# Side-chain swaps in a minibinder against an Acidobacteriota replication-relaxation protein

The target is a replication-relaxation protein from an Acidobacteriota bacterium, or possibly one domain of it: MNRRSQISSLPIHTHYFIGAWIFVSIRFSKRLLLLDERSDDFLKTLVYLGGYCTIEQAQKLGLANSATRVVARLEALKQSGFLKQIAHYPVVYQVTGSATRLVGSDLMARRQRTPLTIRCRLLGVNFYLEAKAWPADFILDHAKKTALLNGVGCPTEALPHIGGQPYLWQEFVLRRDDGTICVAAVDRVHDTAKYQTRTLAQRYSCVLEQLPSQFRLIVAVASNRRVELYRKWAAEPIARPFTHETLQPYRVKALLPQVQISHEEKMG

The starting design is a 75-residue minibinder: MEVTIPAEQVSPEILRKTIFAFAQAIGITGVNVKVTDEMIVILPREDDDFTLETFQERVEISQNEDGSVTIRELN

The two are predicted to dock like this:
């Protein structure tokens, strides 16, 4: 019932009748916080990119103009409960559930992902940072991605799903100035390039068939070896109807760090 | 100045609108407001001198025993 309200702002000196009143506490259930608009915009963008970043990526995403201010703002966001630090070499931050609720996002942020998945998320951030300079509109909003793909012939059931819901946090949608639609998938380095090529070709074949001259697939990759593998497989029947011209790897220039979780954090 | 939101009307959206309107009414015009289930977030627009303490010196937000929320101007 409503008898167990807590007052978070009251000092502990509130007088109770100890035996009878220990369960009746009146408090405001919400924390009062201050957040500047730059940090708010940063959190929104980071959530849309999958919820992980390095310090260098946070600077490039515009959190602050200097490395010193970036570190200070990241620490402030951590202290306010919007970020947690999940690695030390390099330092990597993850958004929290509070951040996803502030943004209004379905991103599942309560659980820390594996180091390999985190590396894929960081690769996605590096891809975004490089590709946002292209003459194209990046569509980051998850619902807008889905609506655009539905409108060009990709049914919702063909999209990747987690828990019965579309899950496009590792697939970016771009609309080029010339009208071309691009889907950029982040390379899952723990899967073979053959499997990824087949999966993407199957997923997006309907779009290419509907828009043969105005749809392209991109795979954002972190190494020259993966570039060569995707070029090889794009030329094979498993990629049909895509070809090496319509499914292409993009070598992300920024270095992708190895992510190590400290032993003590794993033991907690 | 003082505004009370009846308990049955308390929601993140009503809190956001009411806190924003209250701040405007008392002369705090350079802020946006966001509310979630666990947070009220004040977002100053490019005012480095605006702090949480600056806001809290002028505005008290509290929940009454019946679940209603009172927003009150402090002297």
């Amino acid at each position: 019932m409503n008898r167990r309200s807590q007052i978070s702002s009251l000092p502990i000196h509130t007088h109770y009748f100890i035996g009878a009143w220990i369960f009746v506490s009146i408090r405001f259930s919400k924390r009062l916080l201050l957040l500047d608009e730059r940090s708010d915009d940063f959190l929104k963008t980071l959530v849309y990119l999958g919820g992980y970043c390095t310090i260098e990526q946070a600077q490039k995403l515009g959190l602050a103009n200097s490395a010193t201010r970036v570190v200070a703002r990241l620490e402030a966001l951590k202290q306010s409960g919007f970020l947690k630090q999940i690695a030390h070499y390099p330092v990597v931050y993850q958004v929290t559930g509070s951040a996803t609720r502030l943004v209004g996002s379905d991103l599942m942020a309560r659980r820390q992902r594996t180091p390999l998945t985190i590396r894929c998320r960081l690769l996605g951030v590096n891809f975004y940072l490089e590709a946002k300079a292209w003459p194209a509109d990046f569509i980051l909003d998850h619902a807008k991605k889905t609506a655009l793909l539905n409108g060009v012939g990709c049914p919702t059931e063909a999209l990747p799903h987690i828990g019965g819901q579309p899950y496009l946090w590792q697939e970016f949608v771009l609309r080029r100035d010339d009208g071309t639609i691009c889907v950029a998938a982040v390379d899952r380095v723990h899967d073979t390039a053959k499997y990824q090529t087949r999966t993407l070709a199957q997923r997006y074949s309907c779009v290419l068939e509907q828009l043969p001259s105005q749809f392209r697939l991109i795979v954002a990759v972190a190494s020259n070896r993966r570039v060569e593998l995707y070029r090889k497989w794009a030329a094979e029947p498993i990629a049909r109807p895509f070809t090496h011209e319509t499914l292409q790897p993009y070598r992300v220039k920024a270095l992708l760090p190895q992510v190590q979780i400290s032993h003590e954090e794993k033991m907690g | 100045m003082e505004v009370t939101i009846p308990a049955e009307q308390v929601s993140p959206e009503i809190l956001r609108k009411t806190i924003f309107a209250f701040a405007q009414a008392i002369g705090i015009t350079g802020v946006n407001v966001k509310v979630t289930d666990e947070m009220i977030v004040i977002l100053p627009r490019e005012d480095d001198d605006f702090t949480l303490e600056t806001f809290q010196e002028r505005v008290e937000i509290s929940q009454n025993e019946d679940g209603s929320v009172t927003i009150r101007e402090l002297n």

The site centres on a leucine-rich target strand, R31 to D36, which pairs with the binder's third strand through backbone hydrogen bonds. Around it, the target presents F28, K30 and F82 from loops, and E37, D40, S98, R101 and L102 from helices.

Each step alters the current lead, the best design so far. All structures and outcomes here are computed predictions, untested by experiment.

## L to D at position 15 and T to W at position 36

In the binder, L15 of the first helix touches target K30, and T36 of the second strand touches target L102. The double swap scores far below the starting design and yields no reliable pose. Lost nonpolar contact or crowding by tryptophan could be responsible, but the effects cannot be separated.

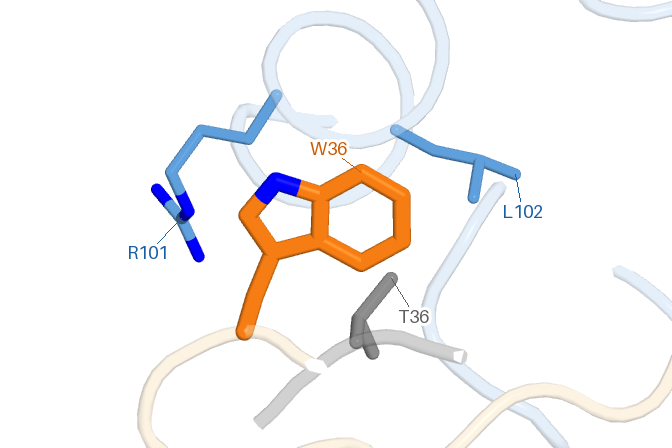
T to W at position 36 near target R101 and L102, with the old side chain gray, the new one orange and target residues blue. These views use one predicted model apiece and draw its polar contacts as dashes; the discussion ignores those that don't recur across predictions.

## L to F at position 43

Binder L43, on the third strand, rests against target L35 and D40. With phenylalanine, predicted affinity falls sharply, and the binder cannot be placed with confidence. The aromatic ring may be too bulky here.

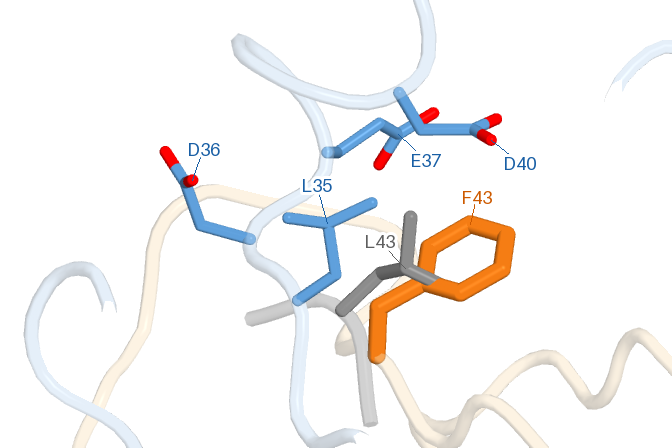
L to F at position 43, with target L35, D36, E37 and D40.

## L to I at position 43

The same leucine, touching target L35 and D40, becomes its isomer. This variant is predicted to bind far more tightly and becomes the current lead. I43 keeps both neighbours and adds target E37, although binder E38 stops packing against target R101. Isoleucine branches close to the backbone, which probably suits the strand without adding bulk.

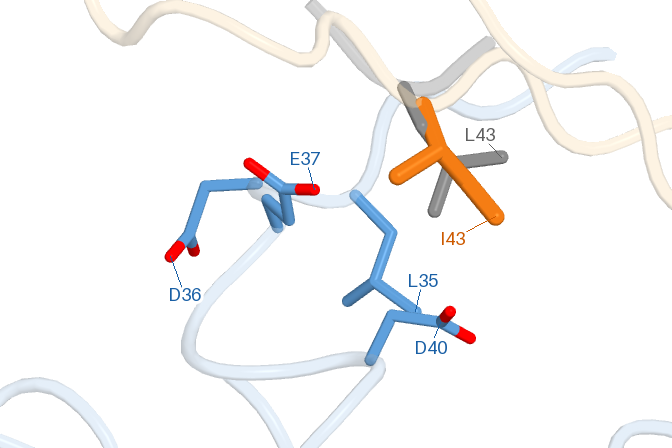
L to I at position 43, with target L35, D36, E37 and D40.

## Q to E at position 63

Binder Q63, on the fourth strand, lies against target F28. Glutamate scores far below the current lead. It still touches F28, while binder T36 loses target L102. A negative charge may be less welcome than a neutral amide beside the nonpolar ring.

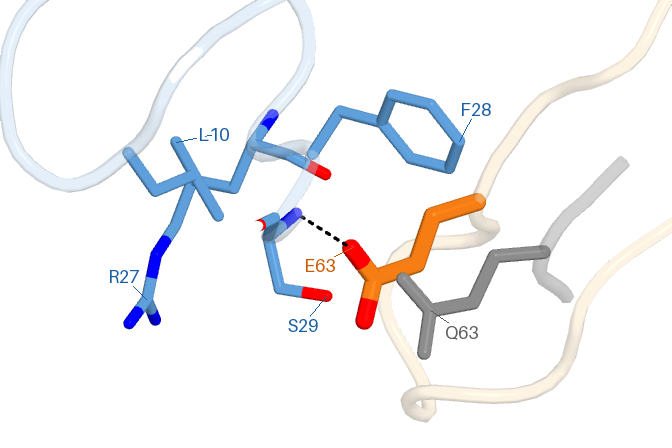
Q to E at position 63, near target R27, F28 and S29.

## M to A at position 39 and L to V at position 52

Binder M39, on the third strand, contacts target L33 and F82, while binder L52, in the second helix, covers target L32, L33 and L34. Shortening both is predicted to be strongly deleterious. No dependable pose emerges, plausibly because hydrophobic packing is lost, though neither swap can be blamed alone.

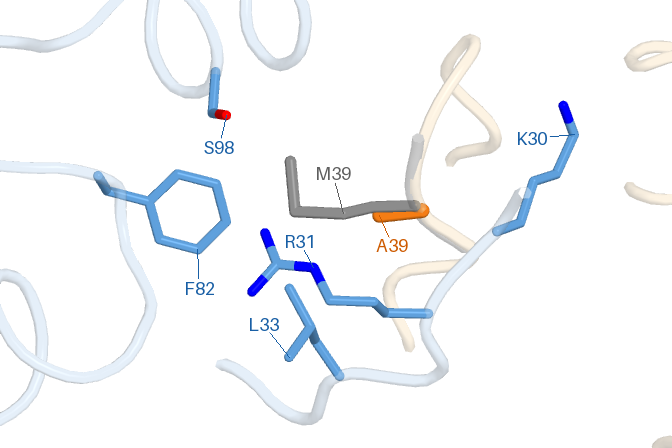
M to A at position 39, near target L33, F82 and S98.

## L to F at position 52

This step enlarges the binder leucine that spans target L32 to L34. Predicted affinity drops steeply. F52 reaches only L34, binder F50 loses that same residue, and binder F55 and Q56 lose target L32. The ring seems to disrupt the packing of the whole patch.

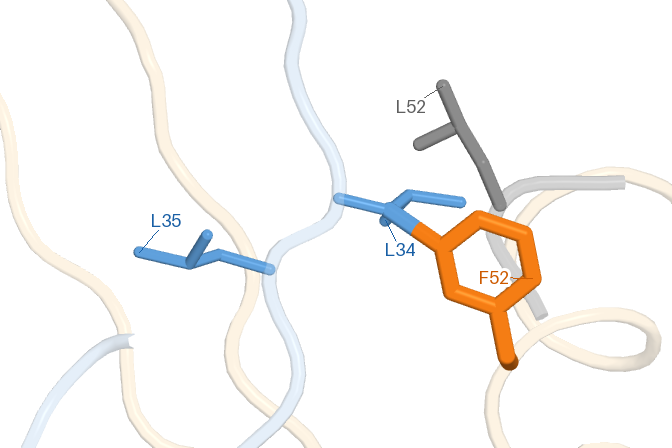
L to F at position 52 beside target L34 and L35, with the old binder laid onto the new pose.

## I to V at position 43

Binder I43 touches target L35, E37 and D40. Valine, one carbon smaller, is predicted to bind much more weakly. It retains E37 and D40 but loses L35, suggesting that branching near the backbone must come with enough reach.

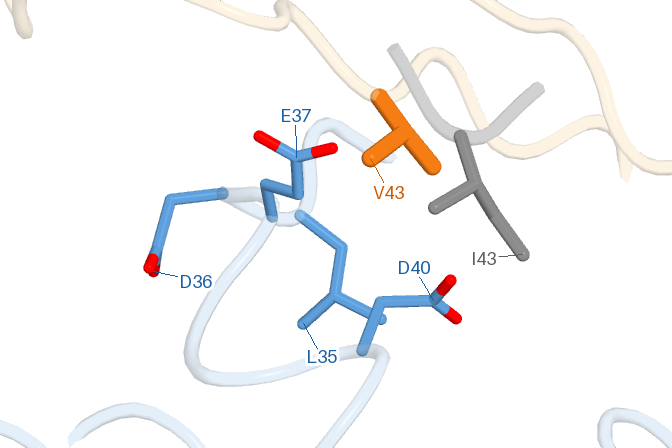
I to V at position 43, with target L35, D36, E37 and D40.

## I to V at position 61

Binder I61, on the fourth strand, leans on target F28. Valine scores far below the current lead. It still meets F28, so the contacts do not explain the loss.

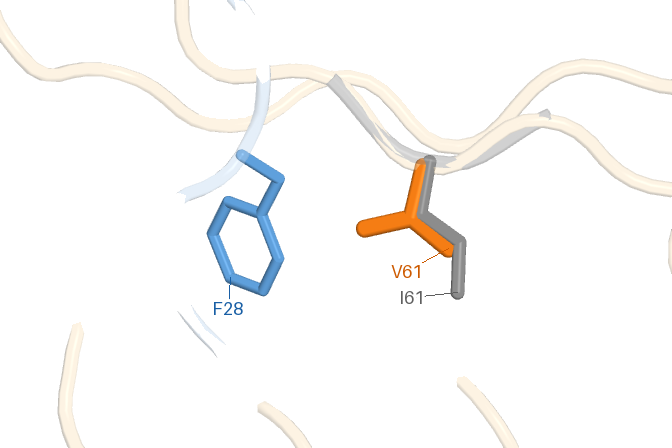
I to V at position 61, beside target F28.

## F to R at position 55

Binder F55, in the second helix, sits against target L32. With arginine, predicted affinity falls. The pose shifts: R55 meets target W21, and binder I42 and E57 find new partners, but binder F50 loses target L34 and binder L52 loses target L32 and L33. A charged side chain probably fits poorly on these leucines.

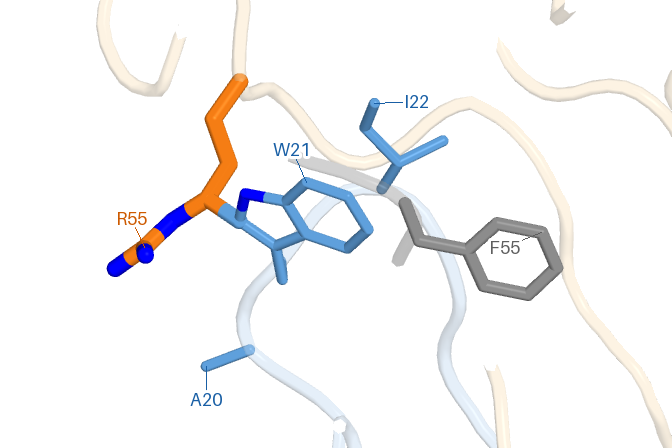
F to R at position 55 near target A20, W21 and I22, with the old binder laid onto the new pose.

## K to V at position 34 and M to L at position 39

Binder K34, on the second strand, forms a salt bridge with target D40 and touches target L102. Binder M39 contacts target L33 and F82. The paired swaps are predicted to be strongly deleterious and leave the pose uncertain. Valine cannot form the salt bridge, and leucine is less pliable than methionine; either could matter.

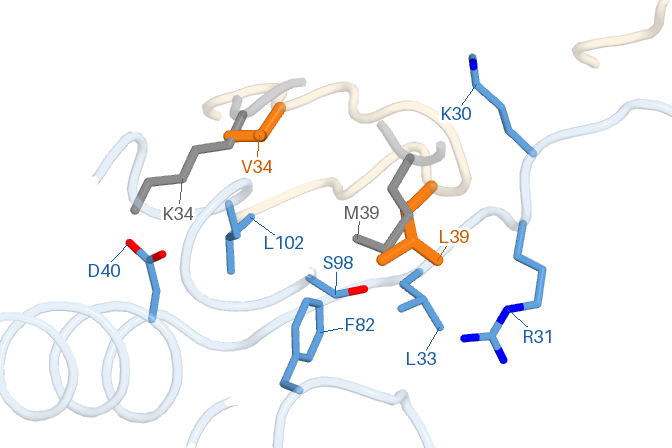
K to V at position 34 and M to L at position 39, near target L33, D40, F82 and L102.

## P to N at position 12

Binder P12, in the first helix, has no consistent contact with the target. Asparagine is predicted to be beneficial and joins I43 in the current lead. N12 hydrogen-bonds to target K30, and binder E38 packs against target R101 again. The new bond is a likely contributor, though removing proline may also relax the helix.

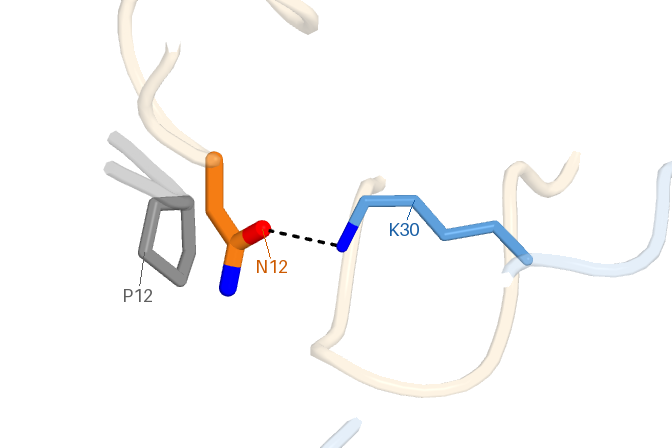
P to N at position 12, beside target K30.

## M to Q at position 39

In the current lead, M39 touches target L33, F82 and S98. The glutamine variant is predicted to bind more weakly. It keeps L33 and F82 but loses S98. Although similar in length, its polar side chain probably suits these hydrophobic neighbours less well than methionine does.

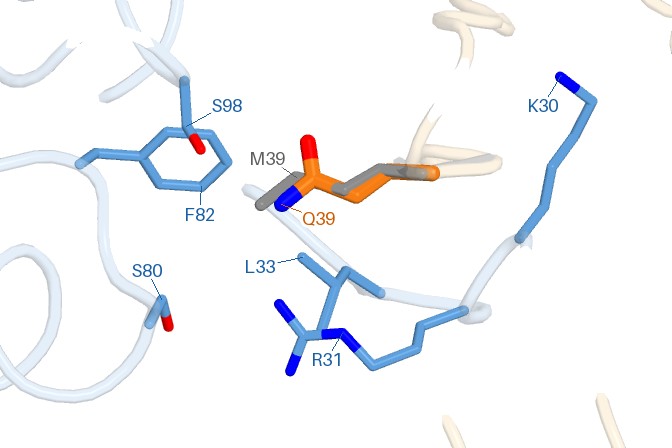
M to Q at position 39, near target L33, F82 and S98.

## T to E at position 36 and E to D at position 38

Binder T36 now touches target R101 and L102 and makes a backbone hydrogen bond to target K30. Binder E38, in the adjoining loop, pairs with the backbone of target R31, hydrogen-bonds to target S98 and forms a salt bridge with R101. The double swap scores far below the current lead, without a trustworthy pose. Aspartate may be too short to reach these partners, or glutamate may sit badly against L102.

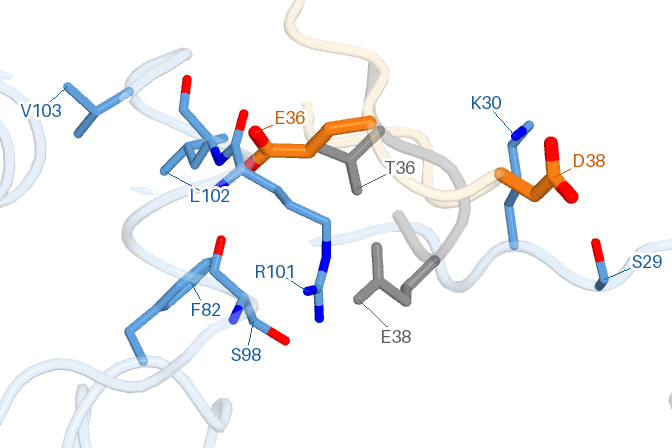
T to E at position 36 and E to D at position 38 near target K30, S98, R101 and L102, with the variant laid onto the earlier pose.

## P to K at position 44 and F to L at position 50

Binder P44, on the third strand, and binder F50, in the following loop, both touch target L34. Predicted affinity rises, and both swaps are carried forward. Each new residue keeps L34, while K44 also touches target D36 and forms backbone hydrogen bonds with target L35 and E37. Binder V41 and I42 gain target L33 and L34 respectively, although binder E46 comes near the like-charged D36. Replacing proline supplies a backbone NH, which plausibly extends the strand pairing, but neither swap is tested alone.

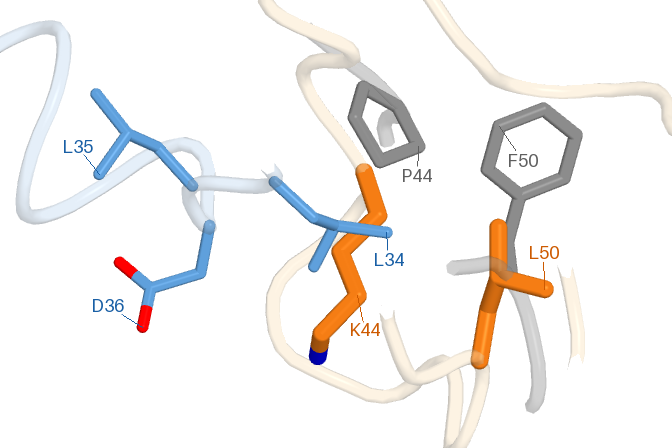
P to K at position 44 and F to L at position 50, with target L34, L35 and D36.

## The resulting design

The best design combines N12, I43, K44 and L50 and scores far above the start: MEVTIPAEQVSNEILRKTIFAFAQAIGITGVNVKVTDEMIVIIKREDDDLTLETFQERVEISQNEDGSVTIRELN

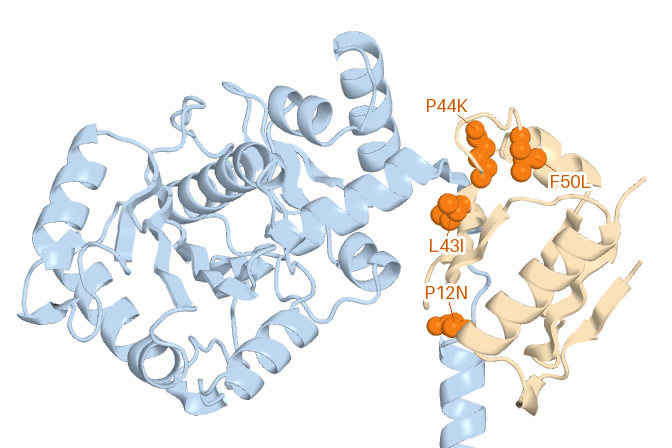
The whole final complex, with the target pale blue, the binder pale orange and side chains that differ from the start as orange spheres.

## What this target wants from a binder

The predictions favor a binder strand that pairs with target R31 to E37 through positions 40, 42 and 44. On that strand, they prefer isoleucine at 43 over leucine, valine or phenylalanine, and flexible, nonpolar methionine at 39. Binder L52 and F55 supply hydrophobic cover for the target's leucines, and K44 with L50 is favored as a pair.

Around this core, the predictions favor polar partners on the binder: N12 for target K30, K34 for target D40, and E38 for target S98 and R101, although the evidence for K34 and E38, as for L15 and T36, comes from double swaps. They argue against aromatic bulk at binder positions 43 and 52, shortening at 43 and 61, glutamine at 39, arginine at 55 and glutamate at 63.